# Side-chain replacements in an antibody Fv modelled against an acyl carrier protein

A serine at the head of a helix, where acyl carrier proteins typically bear their phosphopantetheine arm, marked the site studied here. The target was the acyl carrier protein of a Gemmatimonadales bacterium, and the binder was an antibody Fv. All structures and effects came from a structural model and remain plausible but untested predictions.

Target sequence: MGDESRISSRVRQLLAQVLDVPPDSIGPGFSADSTGGWTSLNHLMLVSQLESEFEVVFSNQEIGELTSFTAIIEALGRRLDAGT

Starting Fv: VH: DVQLQESGPSLVKPSQTLSLTCSVTGDSVASGHWSWIRKFPGNRLEYMGYVLLRGRTDYNPSLKSRISITRDTSKNQYYLDLNSVTTEDTATYYCANVKGNYWGQGTLVTVSA VL: DIVLTQSPATLSVTPGNSVSLSCRASQSIRSNVHWYQQKSHESPRLLIKAASTLVSGIPSRFSGSGSGTDFTLSINSVETEDFGMYFCQQEMDLPPTFGGGTKLEIK

Binder residues carry H: (heavy chain) or L: (light chain), and target residues have no prefix. Numbering is sequential along each chain rather than following an antibody scheme. Each mutant was built on and compared with the reference, the best design up to that point.

## Asn42 and CDR-H3

H:p.Lys99Asp + L:p.Asp93Ala, in CDR-H3 and CDR-L3, was predicted to impair binding. H:Lys99 had formed hydrogen bonds with Asn42 and the Val18 backbone and had lain against Met45, whereas the short aspartate only grazed Met45. Position L:93 stayed marginal to Ser40. Losing the lysine's reach and positive charge on an acidic target was the likelier cause, although neither replacement was isolated.

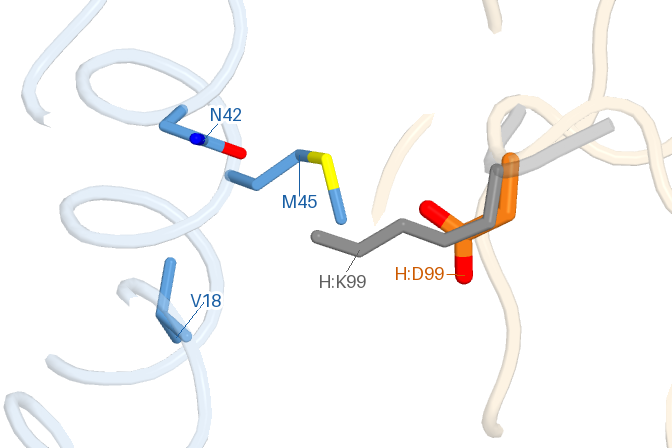
H:p.Lys99Asp beside Val18, Asn42 and Met45, with the old side chain gray, the new one orange and target residues blue. Dashes in these pictures mark polar contacts in a single prediction; some don't hold up in repeat predictions, and the text doesn't count them.

## CDR-H2 and the edge of CDR-L3

The CDR-H2 pair H:p.Tyr50Trp + H:p.Arg54Thr was predicted to be tolerated, without displacing the reference. Tryptophan covered Leu41 as tyrosine had. Threonine gave up the arginine's hydrogen bond to the Glu51 backbone but touched Ser48 as well as Ser52. Elsewhere, H:His33 gained a hydrogen bond to Gln49 and H:Asp58 left Leu44, so gains and losses may have balanced.

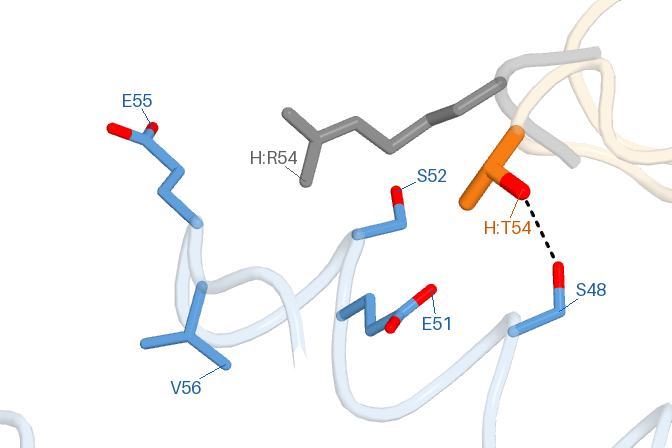
H:p.Arg54Thr with Ser48, Glu51 and Ser52.

H:p.Leu53Ile, also in CDR-H2, was computed to be neutral and was not kept. Isoleucine lay against Ser48, Gln49 and Ser52 just as leucine had, though the hydrogen bond from its backbone to Ser48 disappeared. Either aliphatic isomer apparently suited this stretch of helix.

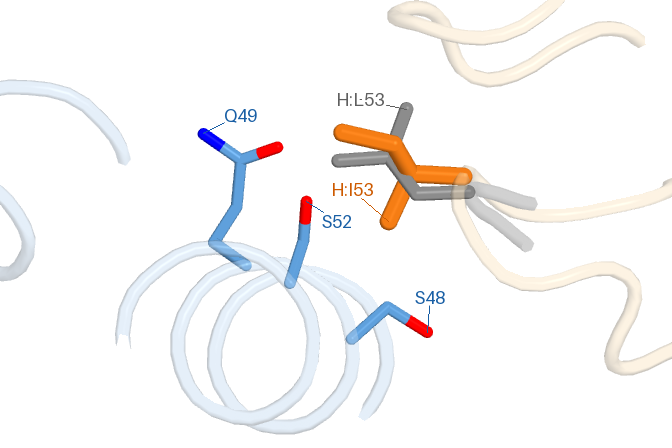
H:p.Leu53Ile with Ser48, Gln49 and Ser52.

For L:p.Asp93Gly, predicted binding was essentially unchanged, and the reference stood. Both residues only brushed Ser40. The carboxylate therefore seemed dispensable, which supported blaming H:Asp99 for the earlier decline.

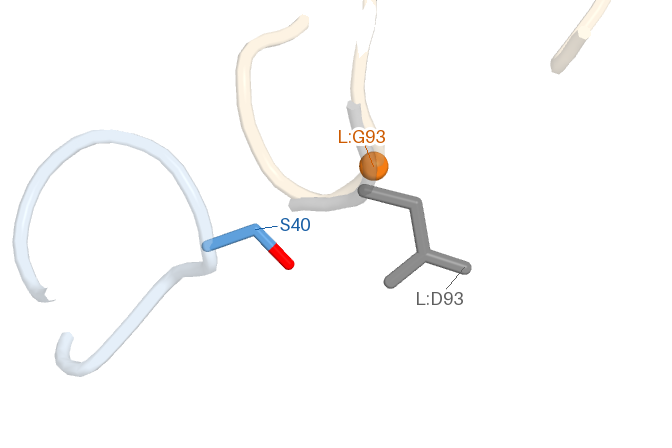
L:p.Asp93Gly beside Ser40.

H:p.Tyr50Ser + H:p.Leu52Thr was computed to be unfavorable. Serine lost the tyrosine's contact with Leu41 and scarcely reached Leu44. Threonine kept the leucine's contacts with Leu44 and Ser48 and added a hydrogen bond to Ser48, while L:Leu94 lost touch with Leu44. The new polar bond probably could not repay the reduced cover over two target leucines.

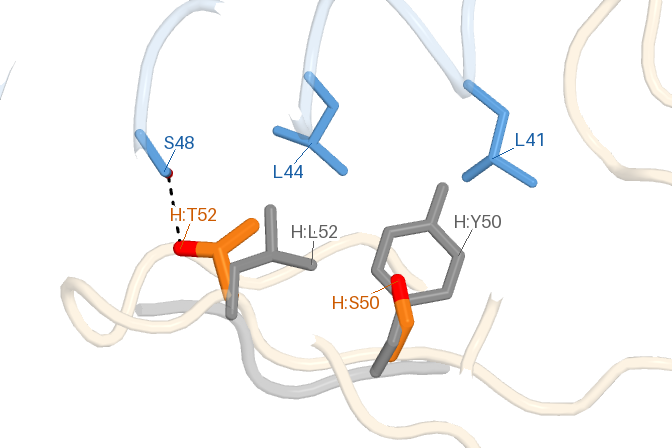
H:p.Tyr50Ser + H:p.Leu52Thr with Leu41, Leu44 and Ser48.

## Leu41, Leu44 and their surroundings

H:p.Leu53His + L:p.Leu94Phe was predicted to be severely damaging. H:Leu53 had rested along Ser48, Gln49 and Ser52, and L:Leu94 of CDR-L3 had met Ser40, Leu41 and Leu44. The mutant could not be placed reliably on the target, so its contacts were unknown. Rigid rings may have fitted poorly at either position.

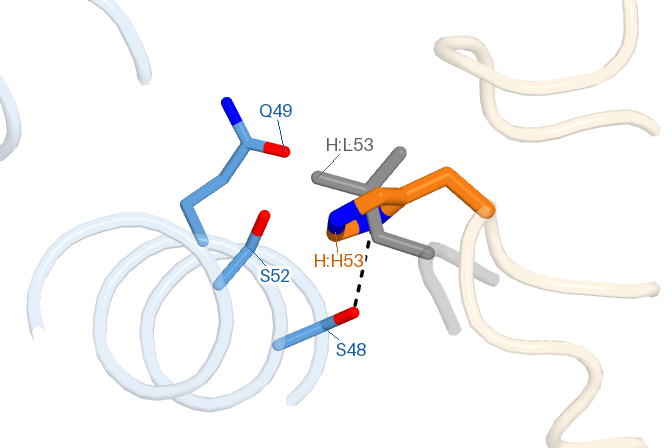
H:p.Leu53His with Ser48, Gln49 and Ser52.

H:p.Val98Asn + L:p.Leu94Val was likewise computed to be strongly unfavorable. H:Val98 in CDR-H3 and L:Leu94 had both touched Leu41, and again no dependable arrangement of the complex emerged. Making one neighbor polar and shortening the other plausibly deprived Leu41 of its hydrophobic surroundings, but their shares could not be separated.

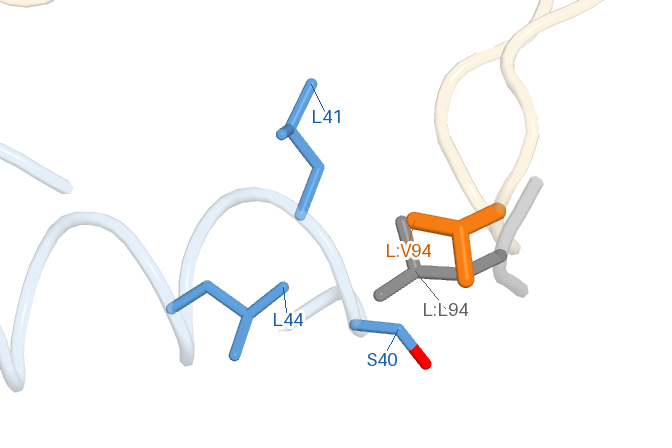
L:p.Leu94Val with Ser40, Leu41 and Leu44.

H:p.Tyr50Phe + L:p.Val33Leu was predicted to improve binding, and this mutant became the reference. Phenylalanine retained Leu41 and also engaged Leu44, while H:Leu52 extended to Met45. Position L:33, in CDR-L1, had no lasting target contact before or after. A ring without the hydroxyl may have settled better against the two leucines, although an indirect contribution from L:Leu33 remained possible.

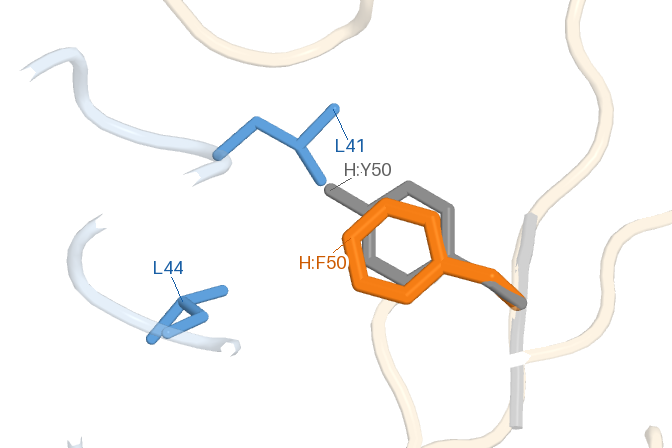
H:p.Tyr50Phe with Leu41 and Leu44.

## The helix from Ser48 to Ser52

On its own, H:p.Arg54Ser was computed to be favorable, and it was carried forward. Arginine had lain over Glu51 and Ser52 and bonded to the Glu51 backbone. Serine instead touched Ser48 and formed a hydrogen bond to Glu51 itself, while H:Leu53 slipped off Ser48. A short hydroxyl may have supplied a polar contact without the cost of ordering a long, flexible side chain. The threonine in the earlier neutral pair had not made this bond.

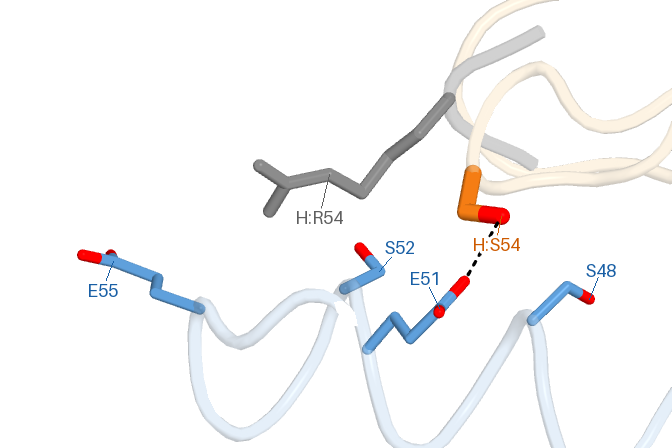
H:p.Arg54Ser with Ser48, Glu51 and Ser52.

H:p.Leu52Val + H:p.Leu53Val was predicted to be tolerated but was not adopted. H:Val52 kept Met45 and Ser48 and lost Leu44, while H:Val53 added Ser48 to the existing contacts with Gln49 and Ser52. Smaller aliphatic groups seemed able to cover this helical face about equally well.

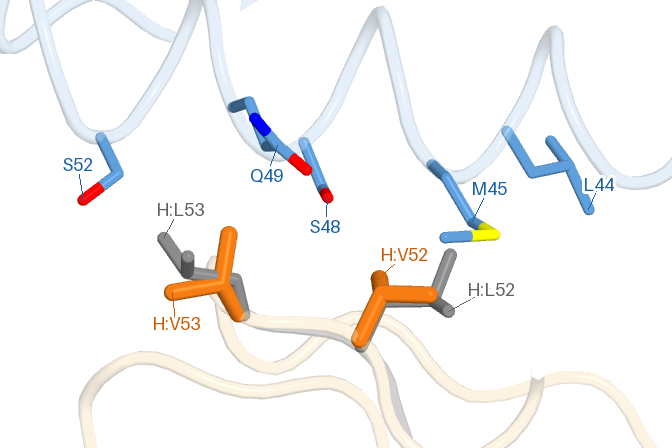
H:p.Leu52Val + H:p.Leu53Val with Leu44, Met45, Ser48, Gln49 and Ser52.

Repeated on the current reference, L:p.Asp93Gly again made no appreciable difference to computed binding and was set aside. The position remained at the fringe of Ser40, and a new contact between neighboring L:Met92 and Thr39 brought no evident benefit.

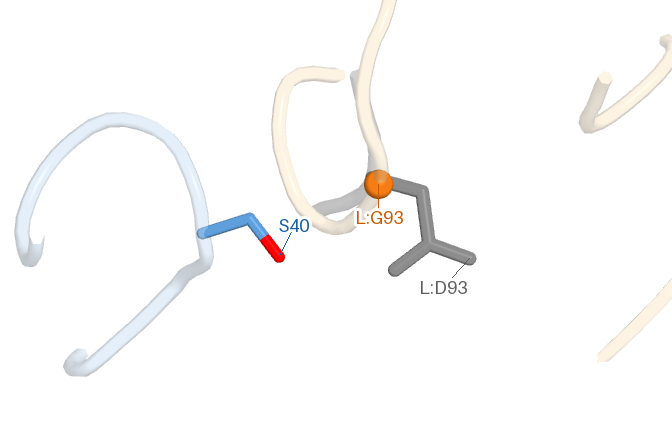
L:p.Asp93Gly next to Ser40.

H:p.Leu53Ile + H:p.Gly100Leu was predicted to be advantageous and became the reference. Isoleucine restored contact with Ser48 while keeping Gln49 and Ser52. Position H:100, in CDR-H3, made no persistent target contact as either residue, but H:Val98 shifted from Leu41 to Met45 and the L:Glu91 backbone lost a hydrogen bond to Thr39. Because isoleucine alone had been neutral in the starting design, H:Leu100 may have helped by shaping its loop, or isoleucine may have suited the new background. The contacts did not settle this.

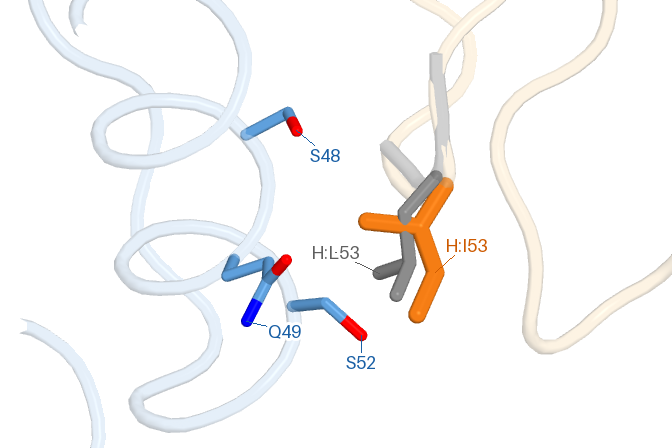
H:p.Leu53Ile against Ser48, Gln49 and Ser52.

H:p.Ile53Arg + L:p.Leu94Trp was predicted to impair binding severely. H:Arg53 lost the isoleucine's nonpolar contacts with Ser48 and Gln49 but formed a salt bridge with Glu53, a hydrogen bond to Ser52 and another from its backbone to Ser48. Tryptophan abandoned Leu41 and Leu44 and merely skimmed Ser40. The added polar bonds apparently could not offset the lost packing. This was also the third differently sized substitute for L:Leu94 to appear in a much poorer pair.

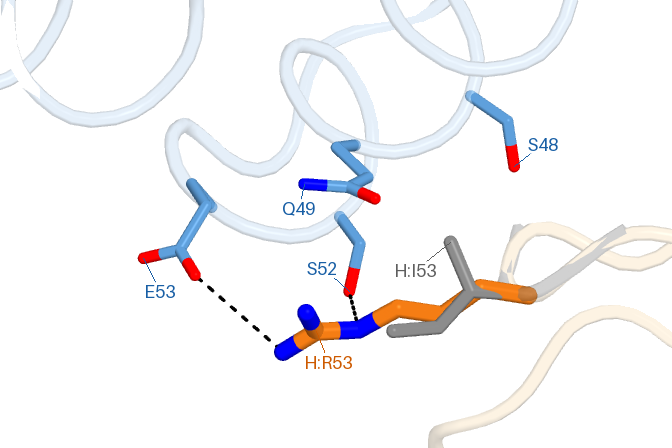
H:p.Ile53Arg with Ser48, Gln49, Ser52 and Glu53.

## Met45 and the Thr39 to Leu41 turn

H:p.His33Lys + L:p.Glu91Leu, in CDR-H1 and CDR-L3, was computed to be highly unfavorable. Lysine kept the histidine's contact with Met45 and hydrogen bond to Gln49, but no longer lay against Gln49. L:Leu91 still touched Leu41, yet lost the glutamate's contact with Thr39 and its main-chain hydrogen bond with Leu41. L:Arg30 also released the Trp38 backbone. A loosened hold on this turn was one possible cause, and a poorly accommodated lysine charge was another.

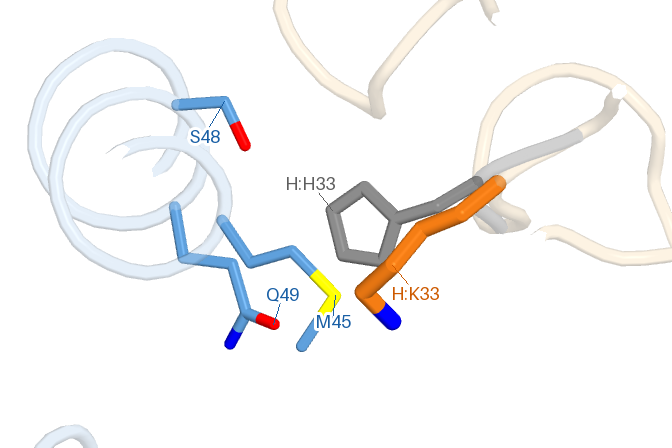
H:p.His33Lys with Met45, Ser48 and Gln49.

A large impairment of binding was predicted for H:p.Leu52Tyr + L:p.Glu91Tyr. H:Tyr52 kept the leucine's contacts with Leu44, Met45 and Ser48, but H:Phe50 lost Leu44. L:Tyr91 stayed against Thr39 and bonded to it through its backbone, giving up both the contact and the main-chain bond with Leu41. H:Lys99 traded its bond to Asn42 for one to the Val18 backbone. The two bulky rings may have pushed their neighbors out of position.

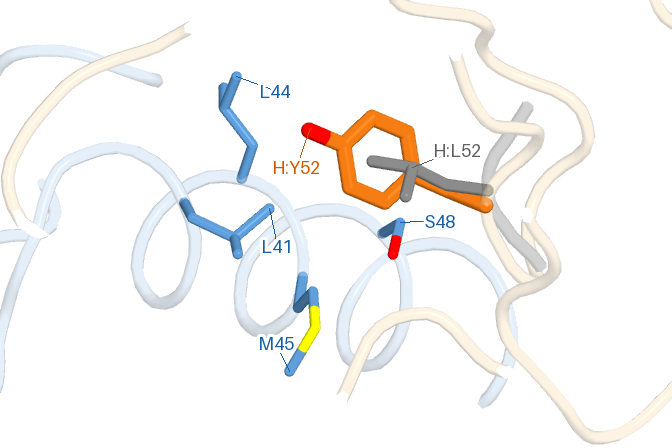
H:p.Leu52Tyr with Leu41, Leu44, Met45 and Ser48.

L:p.Glu91Tyr alone was predicted to be damaging, though less so than the pair. Tyrosine again favored Thr39 over Leu41, and the hydrogen bonds from L:Met92 to the Ser40 backbone, L:Arg30 to Trp38 and H:Lys99 to Asn42 were lost. Glutamate thus appeared to position the CDR-L3 backbone in a way that neither leucine nor tyrosine reproduced. The comparison also suggested that H:Tyr52 had added a penalty of its own.

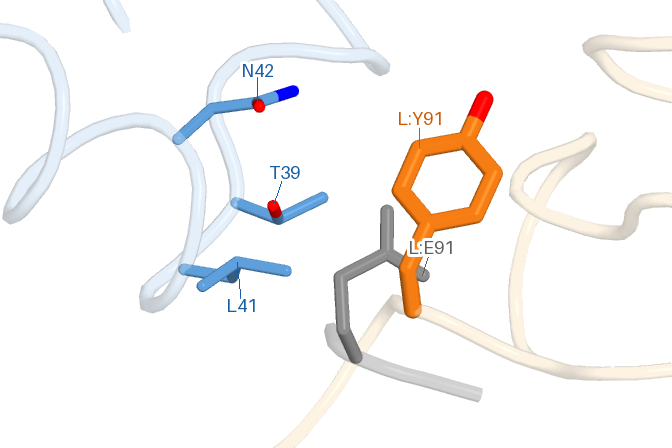
L:p.Glu91Tyr with Thr39, Leu41 and Asn42.

## The whole interface

The best design carried H:p.Tyr50Phe + H:p.Leu53Ile + H:p.Arg54Ser + H:p.Gly100Leu + L:p.Val33Leu. Its interface was modelled with confidence, and it was predicted to bind far better than the starting Fv.

Final Fv: VH: DVQLQESGPSLVKPSQTLSLTCSVTGDSVASGHWSWIRKFPGNRLEYMGFVLISGRTDYNPSLKSRISITRDTSKNQYYLDLNSVTTEDTATYYCANVKLNYWGQGTLVTVSA VL: DIVLTQSPATLSVTPGNSVSLSCRASQSIRSNLHWYQQKSHESPRLLIKAASTLVSGIPSRFSGSGSGTDFTLSINSVETEDFGMYFCQQEMDLPPTFGGGTKLEIK

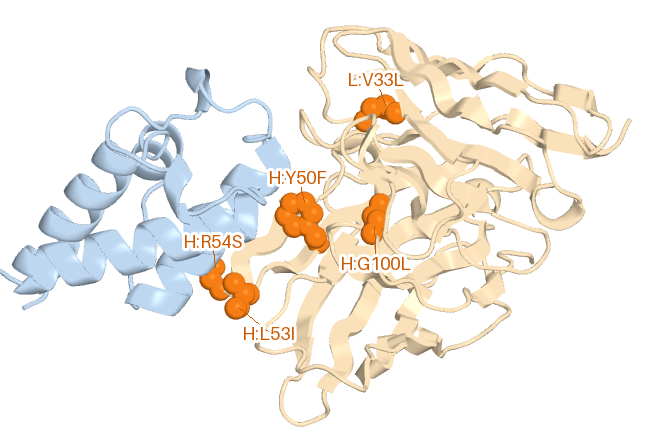
The whole final complex, with the target pale blue, the binder pale orange and side chains that differ from the start as orange spheres.

The predictions favored close hydrophobic cover of Leu41, Leu44 and Met45. This came from an aromatic ring at H:50, phenylalanine in the best design, together with leucine at L:94, valine at H:98 and a medium-sized aliphatic residue at H:52. Farther along the helix, they favored an aliphatic side chain at H:53 and a small serine at H:54 facing Glu51.

Polar contacts framed this core. The preferred design kept H:Lys99 at Asn42, H:His33 at Gln49 and L:Glu91 at the Thr39 to Leu41 turn. It also retained untested contacts: salt bridges from H:Arg56 to Glu51 and L:Lys49 to Asp20, and hydrogen bonds from L:Arg30, L:Asn32 and L:Met92 to the Gly36 to Ser40 segment. The side chain at L:93 appeared expendable.

The predictions argued against tyrosine at L:91 most directly. With the caution due to paired replacements, they also disfavored resizing L:Leu94, an acid at H:99, a small polar residue at H:50, a bulky ring at H:52, and exchanging hydrophobic cover for extra hydrogen bonds or salt bridges.